# Designing a minibinder for an SRPBCC family protein

The target is an SRPBCC family protein from Pseudomonadota.

Target sequence: MSCDTAFIRVRRSADEVFAFMADPANMSLWSFGTWRTEIDSAGLVRGTSIKDGAETYVRVEAHPEQRLIDYHVGTTPGSLSARIFGRVTPEAVFGDGLGTGLALTVFRTAEMDDARWESLIAAHRVELDIVKSALETGHDHRNA

Starting binder: MTELEEDLKNLVKHYVDYYILEDRKDELEEAFKRLLLFFDEKEQELMRSFYEEFIEENKEEFR

In silico complex, binder last:
């Protein structure tokens, strides 16, 4: 399988969810690949993975009218690829009172073996739980 | 404790607290197993130790 989408409902407005996901300063709150971050003057995120401390680089490209966020990810600043994106869907589309929809889609690259791919897609589901917790409760592990 | 180990402890605490706060304790064990899949065996052993600690804290203090 070359694509996976994780999905969750967040009891906050679409604007709030989008702003949270589009802000590079928030990546250290939810993203396992960038659990600790430094952000340069051009907005490039240099992060370290909670798994092993490995460096990951991310550029966050936000599209507010579509509520779409492209995450350009790589192991060096010069080799980023847009293999992860977020999409935010307002509650009104669902009509059930369960909140805003947040989808996180990842594409499998040729270098990913099955174990790495399965680990990555499992991590995305956990990451969305963390996003929901942070938005709905203000929970912030960085202040522990 | 190393910085990475401290991060793992805080992650496990957040995750356990979240499931308890949402009244989804029945789902917590399976959710924790999913969380562990991202990590290697040594980290998993450490995280299980933190998990057990936090489960015990919540059983005694908040019931």
């Amino acid at each position: 399988m070359s694509c996976d989408t994780a999905f969750i409902r967040v009891r906050r407005s679409a604007d709030e969810v989008f702003a949270f996901m589009a802000d590079p300063a928030n990546m250290s709150l939810w993203s396992f690949g960038t659990w600790r971050t430094e952000i340069d003057s051009a907005g490039l995120v240099r992060g370290t993975s909670i798994k092993d401390g490995a460096e990951t680089y991310v550029r966050v490209e936000a599209h507010p009218e579509q509520r779409l966020i492209d995450y350009h990810v790589g192991t060096t600043p010069g080799s980023l690829s847009a293999r992860i994106f977020g999409r935010v869907t307002p509650e009104a589309v669902f009509g059930d009172g369960l909140g805003t929809g947040l989808a996180l889609t990842v594409f499998r690259t040729a270098e990913m073996d099955d174990a790495r791919w399965e680990s990555l897609i499992a991590a995305h589901r956990v990451e969305l739980d963390i996003v929901k917790s942070a938005l709905e409760t203000g929970h912030d592990h960085r202040n522990a | 404790m190393t910085e990475l180990e401290e991060d793992l402890k805080n992650l496990v605490k957040h995750y356990v607290d979240y499931y308890i706060l949402e009244d989804r304790k029945d789902e917590l064990e399976e959710a924790f197993k999913r969380l562990l899949l991202f990590f290697d065996e040594k980290e998993q052993e450490l995280m299980r130790s933190f998990y057990e600690e936090f489960i015990e804290e919540n059983k005694e203090e908040f019931r």

All structures and binding outcomes here come from computation, and none has been measured.

## 1. What happens with leucine in place of the binder's Phe39?

The replacement is predicted to destabilize the complex. Phe39, in the loop after the second helix, lies against target Ile50 and Lys51, while leucine reaches only Lys51. The lost hydrophobic contact probably outweighs a new salt bridge between binder Arg34 and target Asp129, and phenylalanine stays.

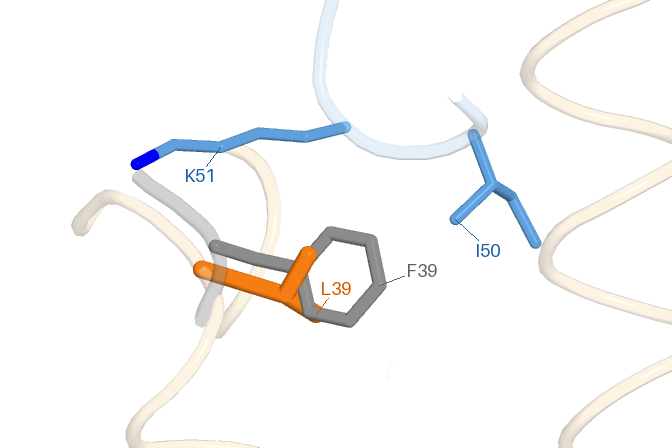
Leucine in place of Phe39 near target Ile50 and Lys51, with the old side chain gray, the new one orange and the target's residues blue. The close-ups each come from a single predicted structure, whose polar contacts are dashed; a bond that most other predictions lack is treated as absent in the text.

## 2. What about alanine in place of His14?

The calculation strongly favors it, making this the best design so far. Histidine, in the first helix, touches target Ile130 and hydrogen-bonds to Ser133 and His139; alanine meets only target His141. However, binder Tyr15 now reaches target Ile130, and binder Tyr18 gains target Ala134 and a bond to the His139 backbone. Histidine may have kept these neighbors from settling.

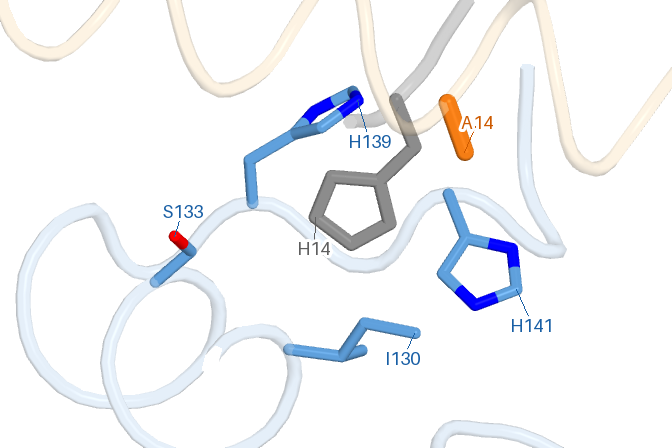
Alanine in place of His14, with target Ile130, Ser133, His139 and His141.

## 3. How does the design fare with glutamine in place of Leu4, phenylalanine in place of Leu11, histidine in place of Ala14 and glutamate in place of Lys33?

The set is predicted to be very damaging and is dropped. Binder Gln4 trades packing for backbone hydrogen bonds, Phe11 extends to target Ile130, and position 33 stays clear of the target. With histidine back, binder Tyr15 loses target Ile130 and its bond to Asp129. Crowding is plausible, though no replacement can be singled out.

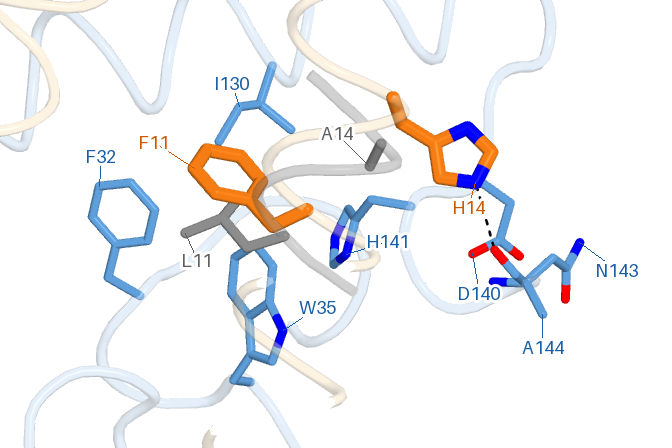
Phenylalanine in place of Leu11 and histidine in place of Ala14, near target Phe32, Trp35, Ile130 and His141.

## 4. What follows from threonine in place of Tyr18, phenylalanine in place of Tyr19, leucine in place of Glu22 and tyrosine in place of Phe38?

Together they are predicted to stabilize the complex, and all are carried forward. Binder Thr18 gives up tyrosine's backbone bonds but sits against target Asp129 and Ser133, while Phe19 also meets Asp129. Binder Leu22 rests on target Lys132, Ser133 and Glu136, probably relieving repulsion between the old glutamate and Glu136. Binder Tyr38 packs much as phenylalanine did.

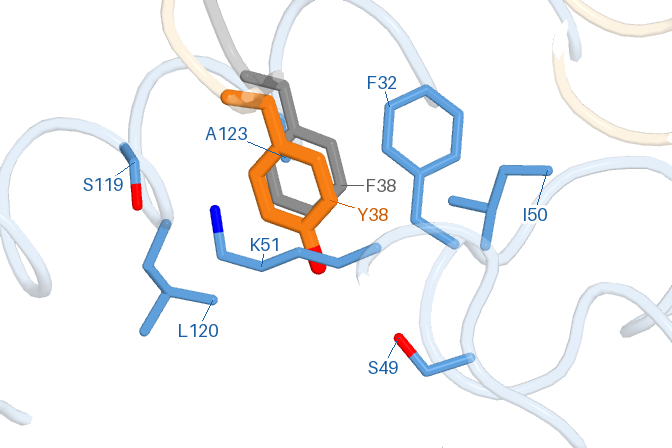
Tyrosine in place of Phe38, among target Phe32, Lys51, Ser119 and Ala123.

## 5. What is the effect of glutamine in place of Leu8, isoleucine in place of Leu11, alanine in place of Leu21 and tyrosine in place of Arg34?

This combination is disfavored by the calculation and set aside. Binder Gln8 exchanges hydrophobic contact with target Ile50 for backbone hydrogen bonds, and the shorter Ala21 loses target His139. Those losses may outweigh the packing that binder Ile11 and Tyr34 add on target Ile50 and Ala122, respectively.

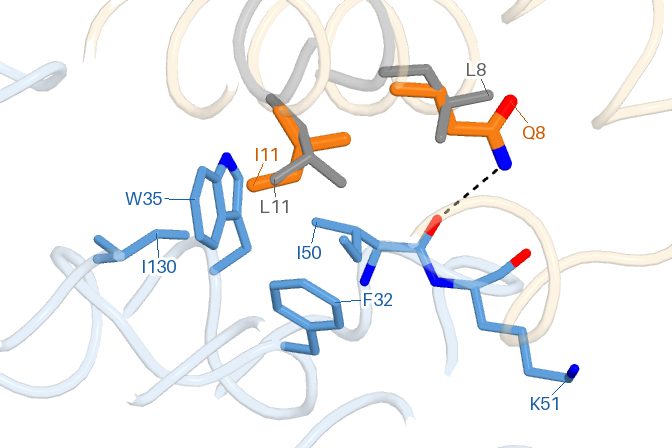
Isoleucine in place of Leu11 and glutamine in place of Leu8, near target Phe32, Trp35, Ile50 and Lys51.

## 6. What comes of phenylalanine in place of Ala14, threonine in place of Tyr15, glutamine in place of Thr18 and phenylalanine in place of Tyr38?

They are predicted to be tolerated, with no clear gain, so the best design so far stands. Binder Thr15 loses steady contact, but Phe14 covers target Ile130, His139 and His141, and Gln18 hydrogen-bonds to target Ser133 and Thr137. Binder Phe38 keeps the backbone bond to target Lys51. Gains and losses may cancel.

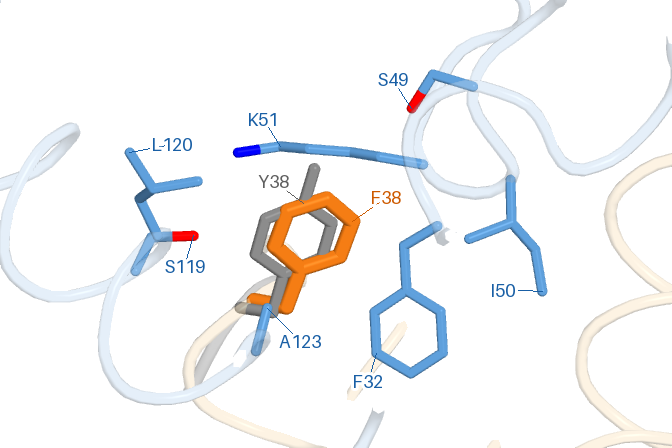
Phenylalanine in place of Tyr38, with target Phe32, Ile50, Lys51 and Ala123.

## 7. What happens with lysine in place of Leu21, serine in place of Leu35, phenylalanine in place of Leu37 and histidine in place of Tyr38?

The calculation strongly disfavors the set, and it is discarded. Binder Lys21 keeps leucine's partners, but in the second helix Ser35 loses target Phe32 and Phe37 loses target Ala122. Binder His38 bonds to target Ser119 yet stops packing against Lys51. Polar side chains probably cover this largely hydrophobic patch poorly.

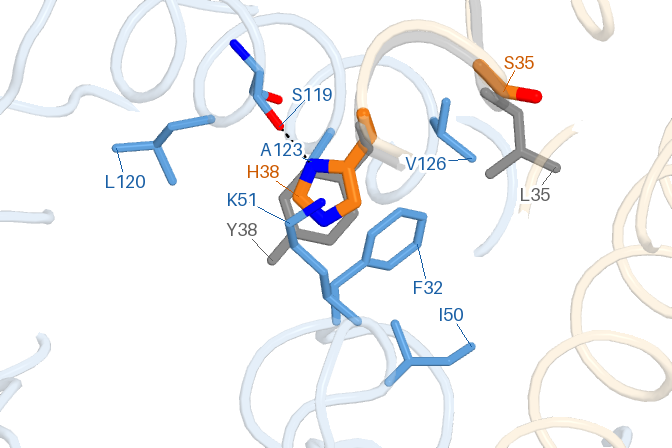
Histidine in place of Tyr38 and serine in place of Leu35, near target Phe32, Ser119, Ala123 and Val126.

## 8. What about alanine in place of Asp7, phenylalanine in place of Tyr15, phenylalanine in place of Leu21 and glutamine in place of Phe39?

A large destabilization is predicted, so none is kept. Binder Ala7 cannot form aspartate's salt bridge to target Arg36, and Gln39 swaps packing on target Ile50 for a backbone bond. Binder Phe15 lacks the hydroxyl that bonded to target Asp129, while Phe21 loses target Thr137. These losses cannot be weighed separately.

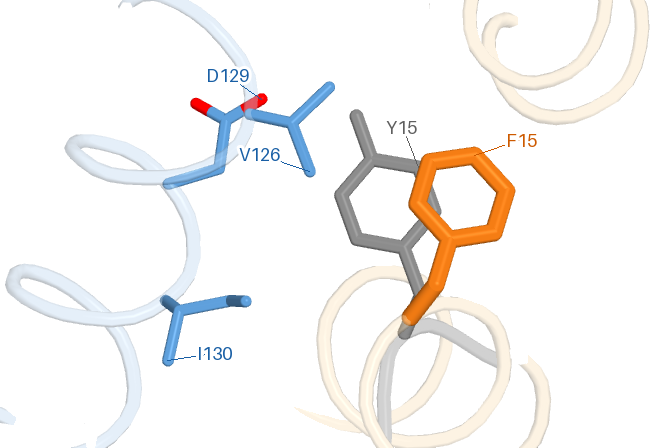
Phenylalanine in place of Tyr15, with target Val126, Asp129 and Ile130.

## 9. How does the complex respond to methionine in place of Glu3, phenylalanine in place of Leu11, isoleucine in place of Leu21 and glutamine in place of Leu37?

It is predicted to be much less stable, and the replacements are dropped. Binder Met3 touches target Arg36 without a salt bridge, Gln37 leaves target Ala122, and Ile21 keeps leucine's partners. Binder Phe11 adds target Ile50 and Val126, but binder Asp7 and Leu8 lose Ile50, perhaps displaced by the ring.

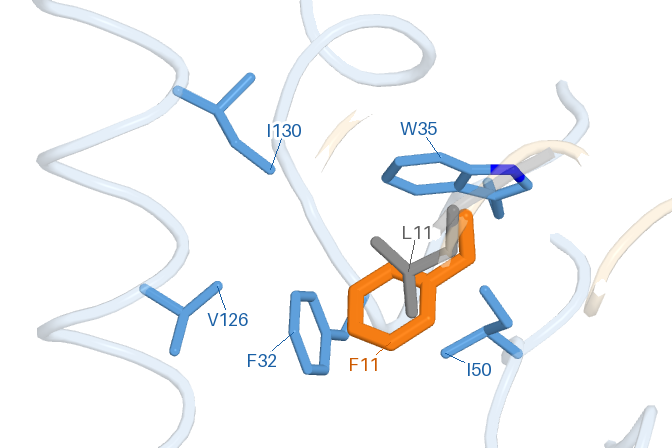
Phenylalanine in place of Leu11, among target Phe32, Trp35, Ile50 and Val126.

## 10. What is the result of tyrosine in place of Leu4, phenylalanine in place of Tyr15, serine in place of Arg34 and histidine in place of Leu37?

Predicted stability is about the same, and the set is not adopted. Binder Tyr4 spreads along the target from Ile50 to Gly53, adding backbone hydrogen bonds. That may offset binder Phe15 losing its bond to target Asp129 and His37 leaving target Ala122. Position 34 had little contact to lose.

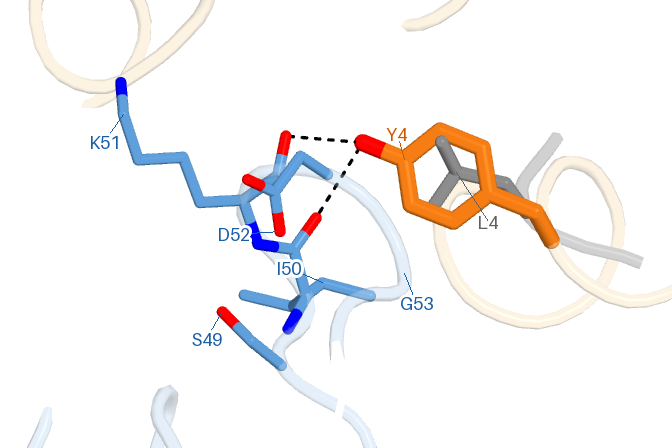
Tyrosine in place of Leu4, beside target Ile50, Lys51, Asp52 and Gly53.

## 11. What follows from aspartate in place of Glu3, threonine in place of Leu4, methionine in place of Ala14 and glutamate in place of Arg34?

These are predicted to be highly damaging and are left behind. Binder Asp3 keeps its charge but seems too short to bridge to target Arg36, and Thr4 loses target Asp52. Binder Glu34 only grazes the target. Binder Met14 gains contacts, including target Ile130, while Tyr15 loses its hold on that residue.

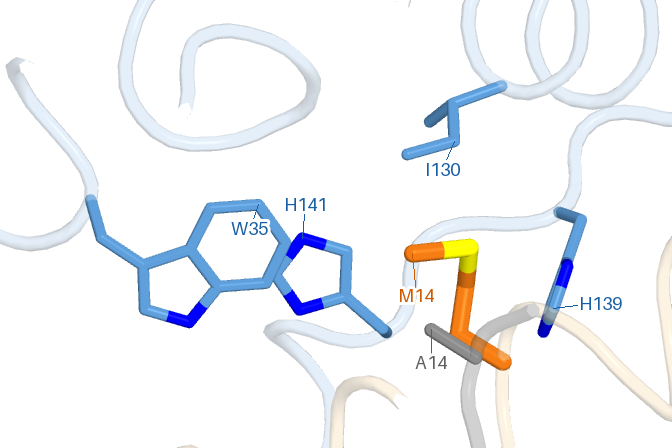
Methionine in place of Ala14, with target Trp35, Ile130, His139 and His141.

## 12. What comes of arginine in place of Glu3, leucine in place of Asp17, glutamine in place of Arg34 and phenylalanine in place of Leu35?

This group is strongly disfavored by the calculation and goes no further. Binder Arg3 puts a positive charge beside target Arg36, probably turning attraction into repulsion. Binder Leu17 settles on target His139, Gln34 makes no lasting contact, and Phe35 adds bulk without new partners. Binder Tyr15 and Phe19 also stop packing against target Asp129.

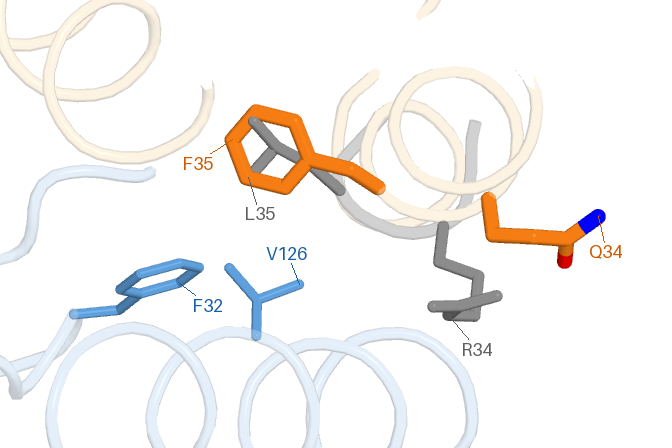
Phenylalanine in place of Leu35 and glutamine in place of Arg34, near target Phe32 and Val126.

## 13. What happens with tyrosine in place of Leu22?

It is predicted to destabilize the complex greatly, so leucine stays. Tyrosine keeps the packing on target Lys132, Ser133 and Glu136 and even adds hydrogen bonds. Yet binder Tyr15 loses target Ile130 and binder Phe19 loses target Asp129, suggesting that the ring fits poorly at this end of the first helix.

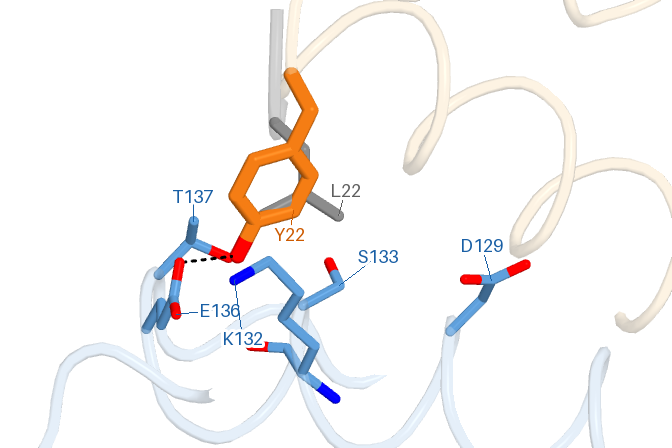
Tyrosine in place of Leu22, near target Lys132, Ser133 and Glu136.

## 14. What is the effect of phenylalanine in place of Leu4, methionine in place of Leu11, arginine in place of Ala14 and tryptophan in place of Leu21?

The calculation finds them roughly neutral, and they are not carried forward. Binder Phe4 and Met11 both gain target Ile50, Arg14 bonds to the backbone of target Ser28 and Leu29, and Trp21 adds target His141. Binder Phe39 loses target Lys51, but the contacts do not clearly explain why the additions bring no advantage.

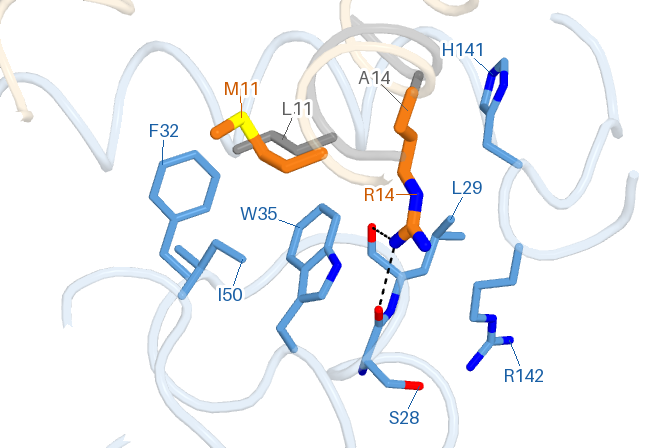
Arginine in place of Ala14 and methionine in place of Leu11, near target Ser28, Leu29, Trp35 and Ile50.

## 15. What about phenylalanine in place of Leu22?

This is predicted to be very damaging, and leucine is retained. The ring keeps leucine's partners and adds target Thr137, so the contacts do not explain the result. Together with step 13, it suggests that aromatic bulk is the difficulty, with or without a hydroxyl.

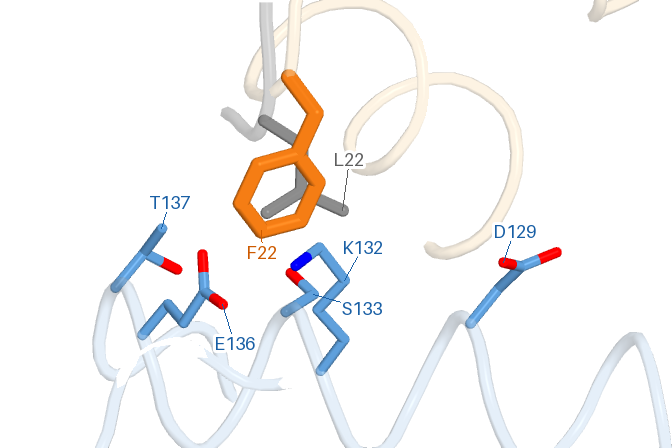
Phenylalanine in place of Leu22, near target Lys132, Ser133, Glu136 and Thr137.

## 16. How does the design fare with isoleucine in place of Asn10, isoleucine in place of Tyr15, asparagine in place of Arg34 and alanine in place of Leu35?

The set is predicted to be advantageous and is kept. Binder Ile10 brushes target Trp35 and His141, while Ile15 retains only target Val126. Binder Asn34 meets target Ala122, and Ala35 still reaches target Phe32 and Val126. Binder Leu11 and Tyr38 gain target Ile50. Smaller side chains may let the helices seat better, though the credit cannot be divided.

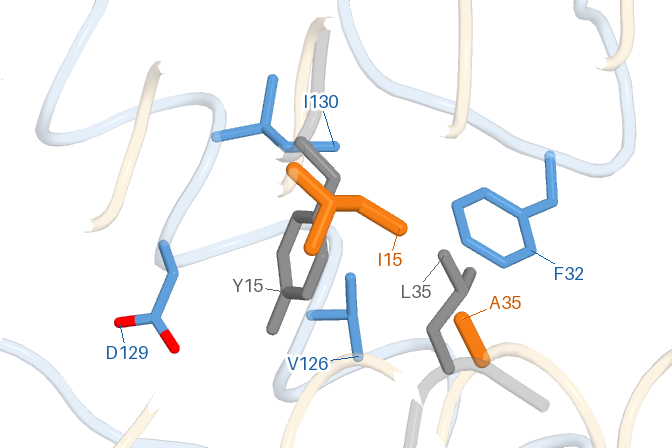
Isoleucine in place of Tyr15 and alanine in place of Leu35, with target Phe32, Val126, Asp129 and Ile130.

## What does this target want from a binder?

The best design overall combines steps 2, 4 and 16. The calculation favors it greatly over the start and models its interface confidently.

Final binder: MTELEEDLKILVKAIVDTFILLDRKDELEEAFKNALLYFDEKEQELMRSFYEEFIEENKEEFR

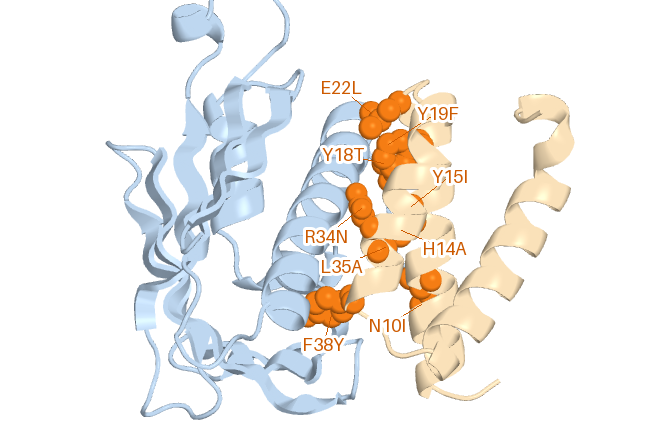
The whole final complex, with the target pale blue, the binder pale orange and side chains that differ from the start as orange spheres.

The predictions favor hydrophobic cover for target Phe32, Trp35, Ile50 and Val126, supplied by binder Leu8, Leu11, Ile15, Ala35, Tyr38 and Phe39. Binder Tyr38 also makes a backbone bond to target Lys51. Acidic side chains complement the target's positive charges, with binder Glu3 and Asp7 pairing with Arg36, and binder Asp40 with Lys51.

Along the target helix from Asp129 to Thr137, they favor binder Thr18, Phe19, Leu21 and Leu22, with binder Arg24 bridging to Asp129. Alanine is strongly preferred to histidine at binder position 14, although some larger residues are tolerated alongside other replacements.

The clearest things to avoid are aromatic rings at binder position 22 and leucine at 39. Losing a salt bridge to target Arg36, or placing phenylalanine at binder position 11, also looks unfavorable, though only on evidence from combined replacements. Extra contacts and hydrogen bonds alone do not ensure stronger predicted binding.